Side-chain replacements in a minibinder against (d)CMP kinase

The target was (d)CMP kinase from Polaromonas sp.

Target sequence: MSASSRIAVDGKVGSGKSTLSQELSCSLGVAVIHLDDFVASDLRAYIPNLNAAKLARAVARAANGWVLEGLCVLQALEAIEMEADALVYVKRMSQGCWSDEDELVPHVPLEEHLAELQARSEMFGESESLWLAEEIIRYHSAYRPHEKATIAYLR

Starting binder sequence: MRRRRSRAERRREIFRLVVRGDPRRVYIDPNGNLVLETRDGSVFVFRLSIRELVELLRQILERRR

Predicted structure:
């Protein structure tokens, strides 16, 4: 029996996903696939601008397995009709708490949370990347990567 | 003096609990420790190298297949 090692590494921007993914890749002897390399960089959407055909070819070339790291990785895998064997979710920690929890796992209904984020952004003139934050929040609500993870990696 | 097990014995036991033991929570902490909380409230901590993390993930994969 032979096994492929197909590992998804998920988490927020700046969480340390890339460093961990490289370490896993080296230890497993498989390719690292960086999802950002397959998304057009100057558009205001992430997964909708994924080059799924190019990603599928990169995955297919990695016959012994792969480490796929990025934002929204479960949604990207769904788009190419694949699943990872394991999911590692990387959490940025501050003072013993997951730094991004309040943003990503709201205590109110999703649409209310997003409306509050939009209103705050408009009121204070914050972040050009609101579209990305909204997409990432919607992804966490729909795909629950932080709950589905085989293991959480706290940084 | 307290009873001690080898590191390899401790690793095998904690890996078995992660893979087969239905733990309440499993994670790698910021210091690189595998932390396992069982449903009965016991907590196990094991310093985990990246190579050992890979081995743990492989065992999880084998269990699921």
């Amino acid at each position: 029996m032979s096994a492929s090692s197909r590992i998804a590494v998920d988490g927020k921007v700046g969480s340390g996903k890339s460093t961990l993914s490289q370490e896993l890749s080296c230890s497993l002897g498989v390719a690292v696939i960086h999802l950002d390399d397959f998304v057009a960089s100057d558009l205001r959407a992430y997964i909708p601008n994924l080059n799924a055909a190019k990603l599928a070819r990169a995955v297919a070339r990695a016959a012994n397995g792969w480490v796929l790291e990025g934002l929204c990785v479960l949604q990207a895998l769904e788009a190419i009709e694949m699943e990872a064997d394991a999911l590692v979710y990387v959490k940025r920690m501050s003072q013993g708490c997951w730094s991004d929890e309040d943003e990503l796992v709201p205590h109110v209904p999703l649409e209310e949370h997003l409306a509050e984020l939009q209103a705050r952004s408009e009121m204070f003139g914050e972040s050009e990347s609101l579209w990305l934050a909204e997409e990432i929040i919607r992804y966490h609500s729909a795909y629950r990567p932080h709950e589905k993870a085989t293991i959480a990696y706290l940084r | 003096m307290r009873r001690r097990r080898s590191r390899a014995e401790r690793r095998r036991e904690i890996f078995r609990l992660v893979v087969r033991g239905d733990p309440r929570r499993v994670y790698i902490d910021p210091n690189g420790n595998l932390v396992l909380e069982t449903r009965d409230g016991s907590v196990f901590v094991f310093r985990l190298s990246i190579r050992e993390l890979v081995e743990l993930l492989r065992q999880i994969l084998e269990r699921r297949r």

All structures and binding outcomes here were predicted by computer, not measured.

Design 1. R64F replaced an arginine in the binder's second helix that grazed target D85 and T150. In predicted binding, the advantage lay heavily with the parent, the best design so far, which was kept. The variant could not be placed reliably on the target. Possibly a flexible, positive side chain suited the neighborhood of an aspartate better than an aromatic ring did.

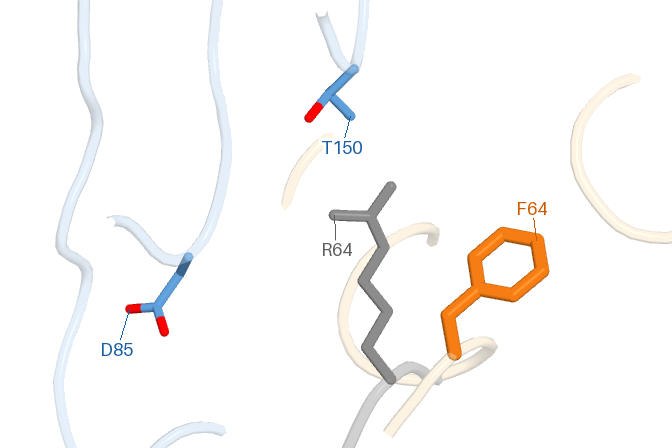
R64F with target D85 and T150, showing the old side chain in gray, the new one in orange and target residues in blue. Here and below, any dashes link polar atoms that lie close in one sampled model; the text follows the consensus of the predictions, so the two can differ.

Design 2. V26Q changed a valine in the binder's first strand that rested on target I151, and R65N changed the terminal arginine, which had no lasting contact. Following these replacements, the modelled complex was far less stable, and both were dropped. The binder shifted: Q26 found no steady partner, N65 only brushed target A3, and Y27 left target A152 and L154. A polar glutamine may have unsettled the strand's hydrophobic packing, although neither replacement was tested alone.

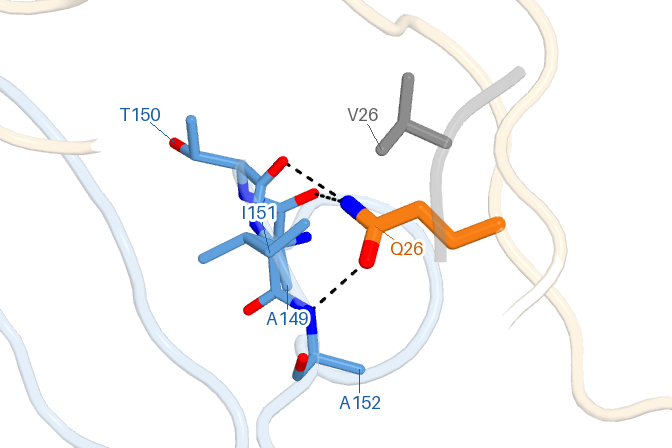
V26Q near target T150, I151 and A152, with the old binder overlaid on the new pose.

Design 3. I50Y and R58V altered the second helix, where I50 lay against target E23 and R58 lightly touched target S5 and L28. For predicted binding, the pair was severely detrimental, so the parent stayed. No dependable bound arrangement emerged, leaving it unclear whether tyrosine's bulk or valine's poor fit to helices was to blame.

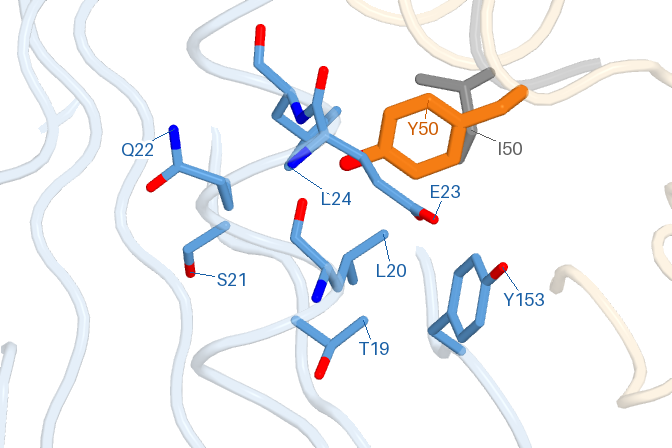
I50Y near target L20, E23, L24 and Y153, with the variant overlaid on the parent's pose.

Design 4. V54A trimmed a second-helix valine that touched target S27 and L28. What it produced was tighter predicted binding, and this design became the parent. A54 kept the contact with target L28. Binder I50, L56 and L57 gained packing against target Y153, I151 and L24, respectively, while binder V26 eased off target I151. Alanine is small and favors helices, so it probably let the helix settle closer and engage its larger side chains.

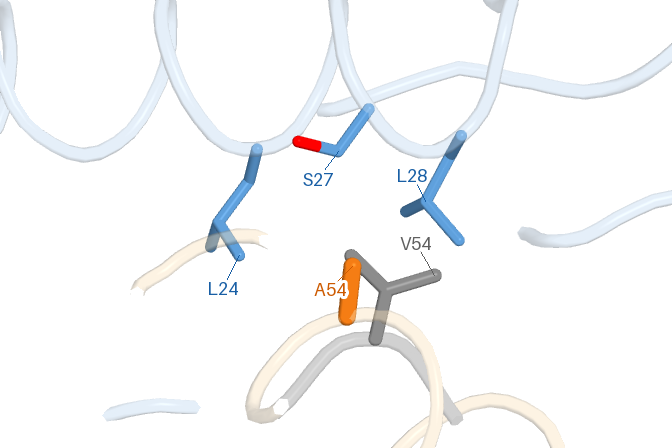
V54A with target L24, S27 and L28.

Design 5. A54R put a long, charged side chain in place of the alanine resting on target L28. The binder ended up binding much worse in the prediction, and alanine was retained. The new contacts were too uncertain to read. Alongside the valine result, this suggested that there was little room against the target's helix.

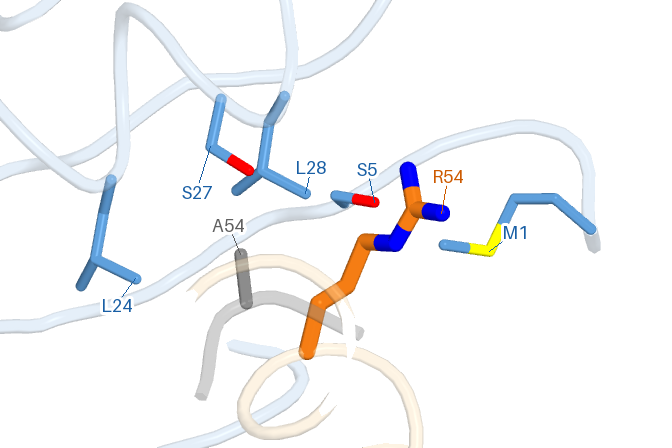
A54R with target S5, L24, S27 and L28.

Design 6. P30M replaced a proline in the loop after the first strand, where it met target M93, L154 and R155. Relative to the parent, the variant was predicted to be a roughly equivalent binder, and proline stayed. Methionine touched the same residues, so its extra reach apparently added little.

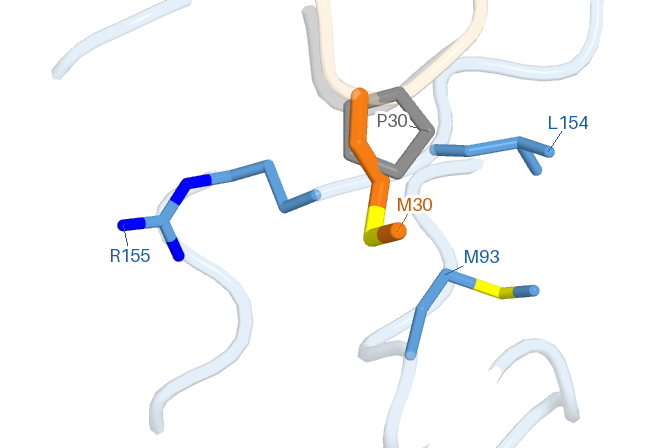
P30M with target M93, L154 and R155.

Design 7. L56K and L57Q changed neighboring second-helix leucines, the first touching target I151 and the second target L24 and V88. The computed binding comparison strongly favored the parent, which was kept. The variant had no reliable placement. Burying charged or polar groups costs them their hydrogen bonds to water, a likely penalty on this hydrophobic surface, though each replacement's share was unknown.

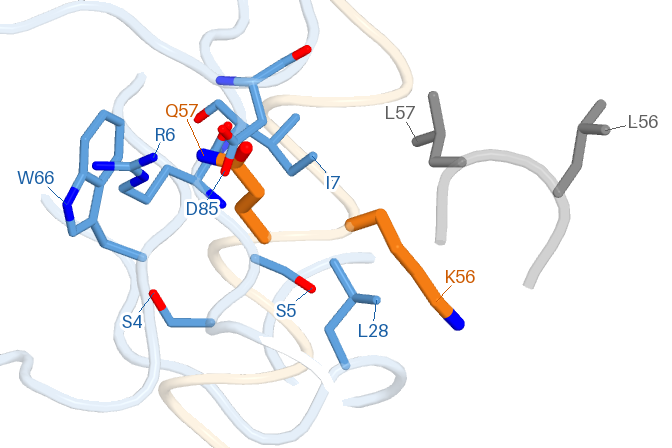
L57Q and L56K with target I7, L28, W66 and D85, the variant overlaid on the parent's pose.

Design 8. I28V shortened a first-strand residue that touched target I151 and Y153 and formed backbone hydrogen bonds with target A152 and L154. N31D changed a loop residue with no steady target contact. Following both, the complex was predicted to be more stable, and the pair was carried forward. V28 kept the hydrogen bonds and the packing on target Y153 but no longer reached target I151, while D31 remained without a partner. These contacts did not explain the gain, and neither replacement could be credited alone.

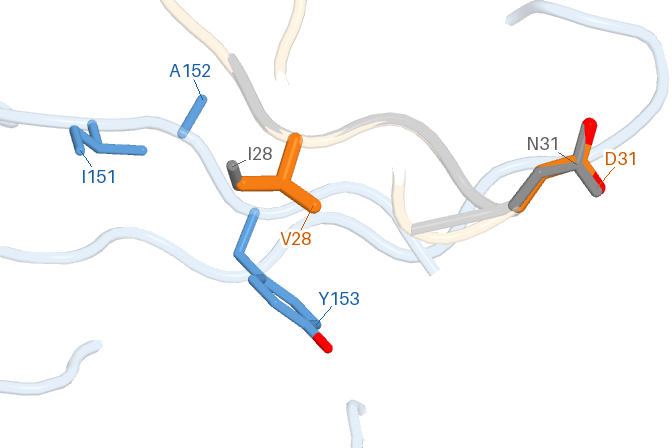
I28V and N31D with target I151, A152 and Y153.

Design 9. V28W enlarged that strand residue beside target Y153. R65Y replaced the terminal arginine, which by now formed a salt bridge with target D85 and a hydrogen bond to the backbone of target S4, despite lying near the positive target R6. Together they were highly detrimental to modelled binding and were discarded. No trustworthy complex emerged. Crowding at the strand, loss of the salt bridge or both could have been responsible.

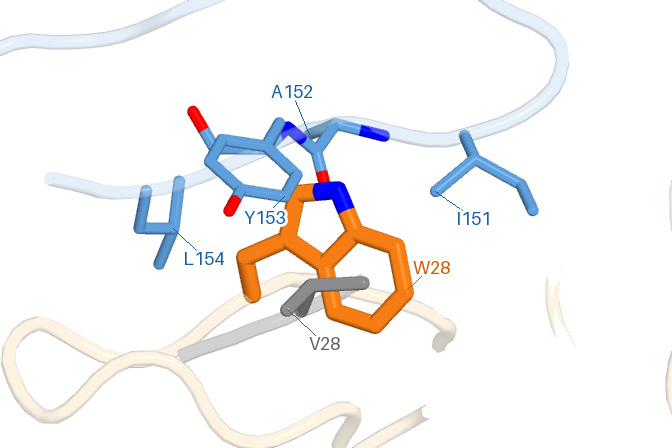
V28W near target I151, A152, Y153 and L154, with the variant overlaid on the parent's pose.

Design 10. L53F replaced a second-helix leucine lying against target L24 and Y153. The result was essentially unaltered predicted binding, so leucine stayed. F53 kept both partners and also reached target L20, V88 and I151. Binder V26 and L57 gained packing too, but binder I50 lost target Y153. The patch seemed to accept either hydrophobic side chain, and a wider set of contacts did not make a better design.

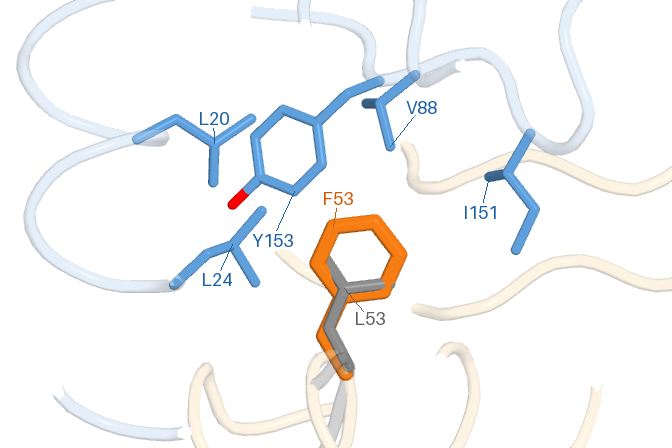
L53F with target L20, L24, V88, I151 and Y153.

Design 11. V26Y replaced the strand valine, which in this parent only skimmed target I151 and A152. The binder ended up with far weaker predicted binding, and valine was kept. Y26 lay against target I151 and hydrogen-bonded to the backbone of target T150. However, binder L56 and L61 lost target I151 and I7, respectively, and binder R64 lost its hydrogen bond to the backbone of target D85. The ring may have made its own contacts by displacing the helix.

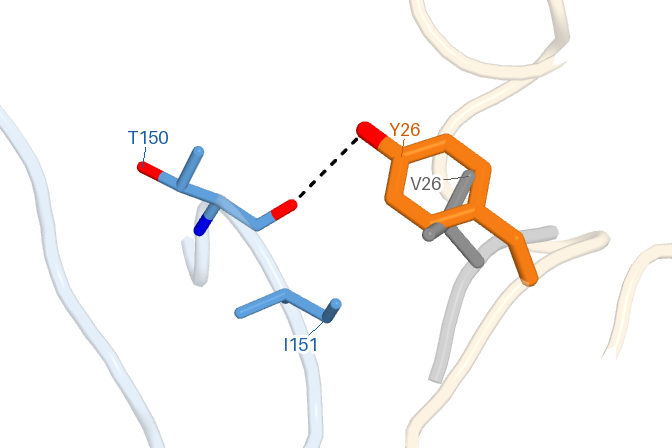
V26Y with target T150 and I151.

Design 12. L57A shortened the helix leucine touching target L24 and V88, while R65N replaced the arginine bonded to target S4 and D85. Relative to the parent, this was computed to be a much poorer binder, and it was set aside. Its position on the target was uncertain. Unlike at binder position 54, alanine here may have left a cavity, but the missing salt bridge was also a plausible cause.

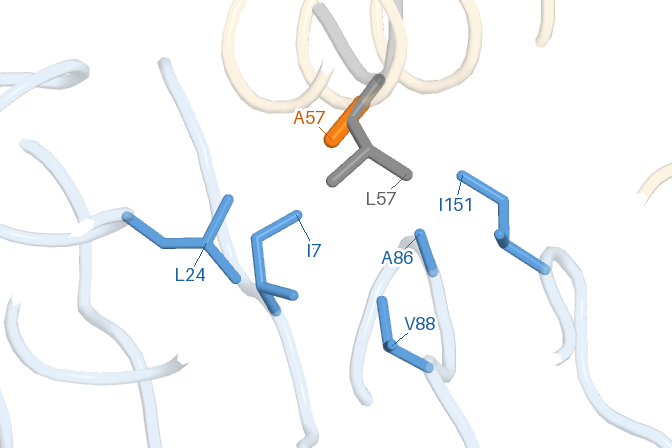
L57A with target I7, L24, A86, V88 and I151.

Design 13. Q59S changed a second-helix glutamine with no regular target contact. Against the parent, predicted binding was about a tie, and glutamine stayed. Serine found no partner either, although binder R58 gained a hydrogen bond to the backbone of target L28. The replaced side chain probably contributed little to the interface.

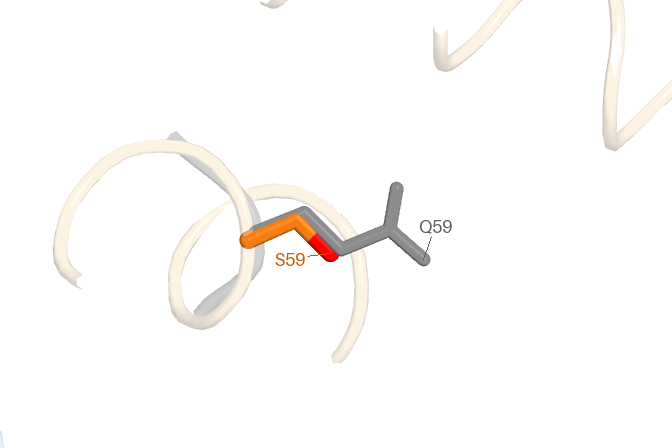
Q59S, with no target residue close enough to be drawn.

Design 14. L61I reshaped a leucine late in the second helix that sat against target S5, I7, D85 and A86. Following this replacement, the modelled complex was more stable, and the design became the parent. I61 kept the same partners, and binder L57 gained contact with target I7. Isoleucine matches leucine in size but branches nearer the backbone, so the benefit probably came from a better fit of shape.

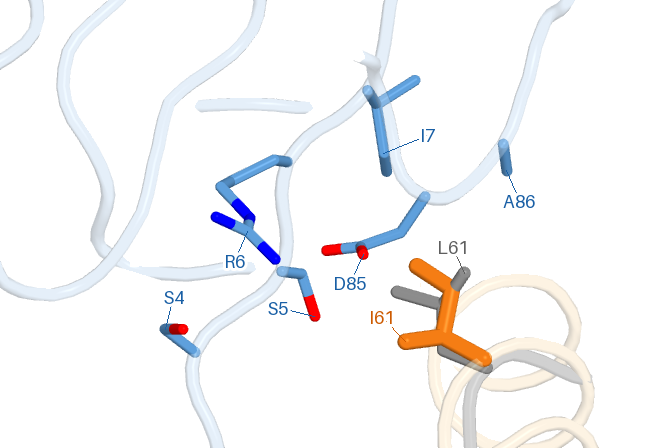
L61I with target S5, I7, D85 and A86.

Design 15. L57N and E62P altered the second helix, where L57 touched target I7, L24 and V88, and E62 just reached target A3. For predicted binding, the combination was strongly detrimental, and the parent was retained. No convincing bound structure was found. Asparagine likely suited the hydrophobic patch poorly, and proline could have broken the helix, but the two effects were not separated.

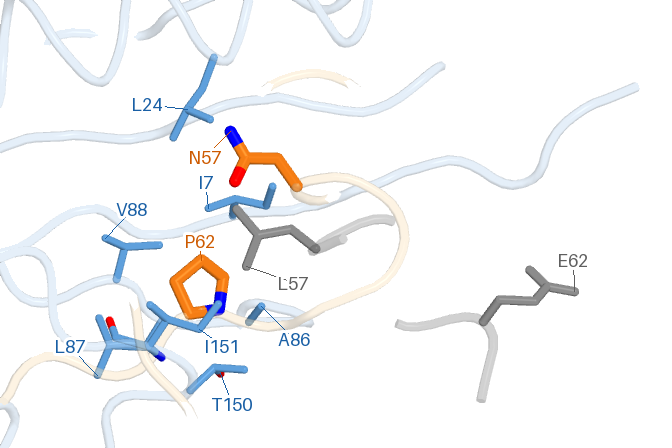
L57N and E62P with target I7, L24, A86 and V88, the variant overlaid on the parent's pose.

Design 16. V28Y replaced the strand valine that touched target Y153 and paired with the backbone of target A152 and L154. What it produced was weaker computed binding, so valine stayed. Tyrosine preserved those interactions, and binder V26 gained a backbone hydrogen bond with target A152. Yet binder P30, L53 and L56 lost target M93, L24 and I151, respectively, suggesting that the ring was accommodated at its neighbors' expense.

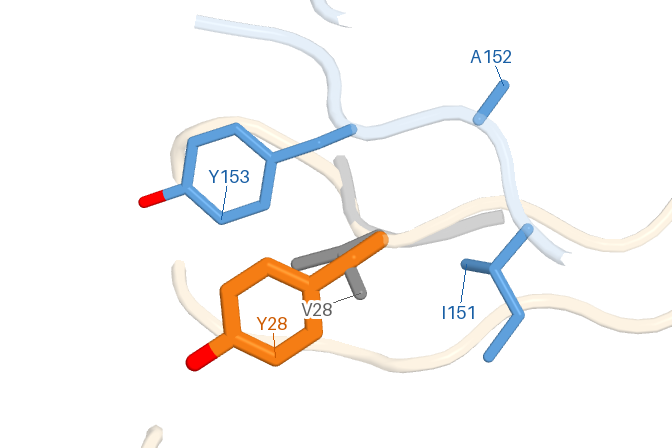
V28Y with target I151, A152 and Y153.

Design 17. V26I and Y27A changed adjacent strand residues, with V26 resting on target I151 and Y27 on target A152 and L154. The binder ended up binding worse in the model, and neither was adopted. I26 kept its packing and added a backbone hydrogen bond with target A152, and binder R64 gained a hydrogen bond to target T150. However, A27 no longer reached target L154, and binder L56 lost target I151. Either the missing ring or the larger isoleucine could have accounted for the decline.

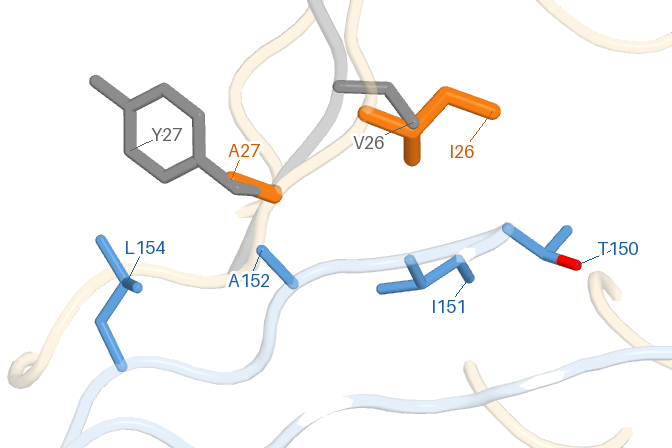
Y27A and V26I with target T150, I151, A152 and L154.

The best overall was design 14, which carried I28V, N31D, V54A and L61I and was predicted to bind far better than the starting binder.

Final binder sequence: MRRRRSRAERRREIFRLVVRGDPRRVYVDPDGNLVLETRDGSVFVFRLSIRELAELLRQIIERRR

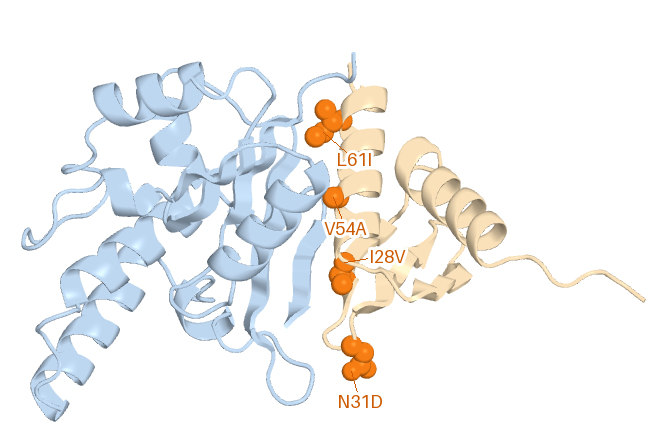
The whole final complex, with the target in pale blue, the binder in pale orange and the side chains that differ from the start as orange spheres.

For this target, the predictions favored a binder strand paired through its backbone with target A152 and L154, beside a helix covering the hydrophobic surface around target I7, L24, V88, I151 and Y153. On the binder's strand, they favored compact valines over aromatic rings at positions 26 and 28. Binder Y27 covered target L154, and either proline or methionine served at loop position 30.

Along the binder's helix, they favored a small alanine at 54, facing target L28, and isoleucine over leucine at 61. Hydrophobic I50, L56, L57 and I60, with leucine or phenylalanine at 53, supplied the remaining packing, while binder R64 and R65 engaged target D85. The evidence for binder positions 27, 50, 56, 57 and 65, and for valine over isoleucine at 28, came only from paired replacements. With that caution, the predictions argued against a long, charged residue at 54, polar or undersized substitutes for the packing leucines, and removal of the two terminal arginines.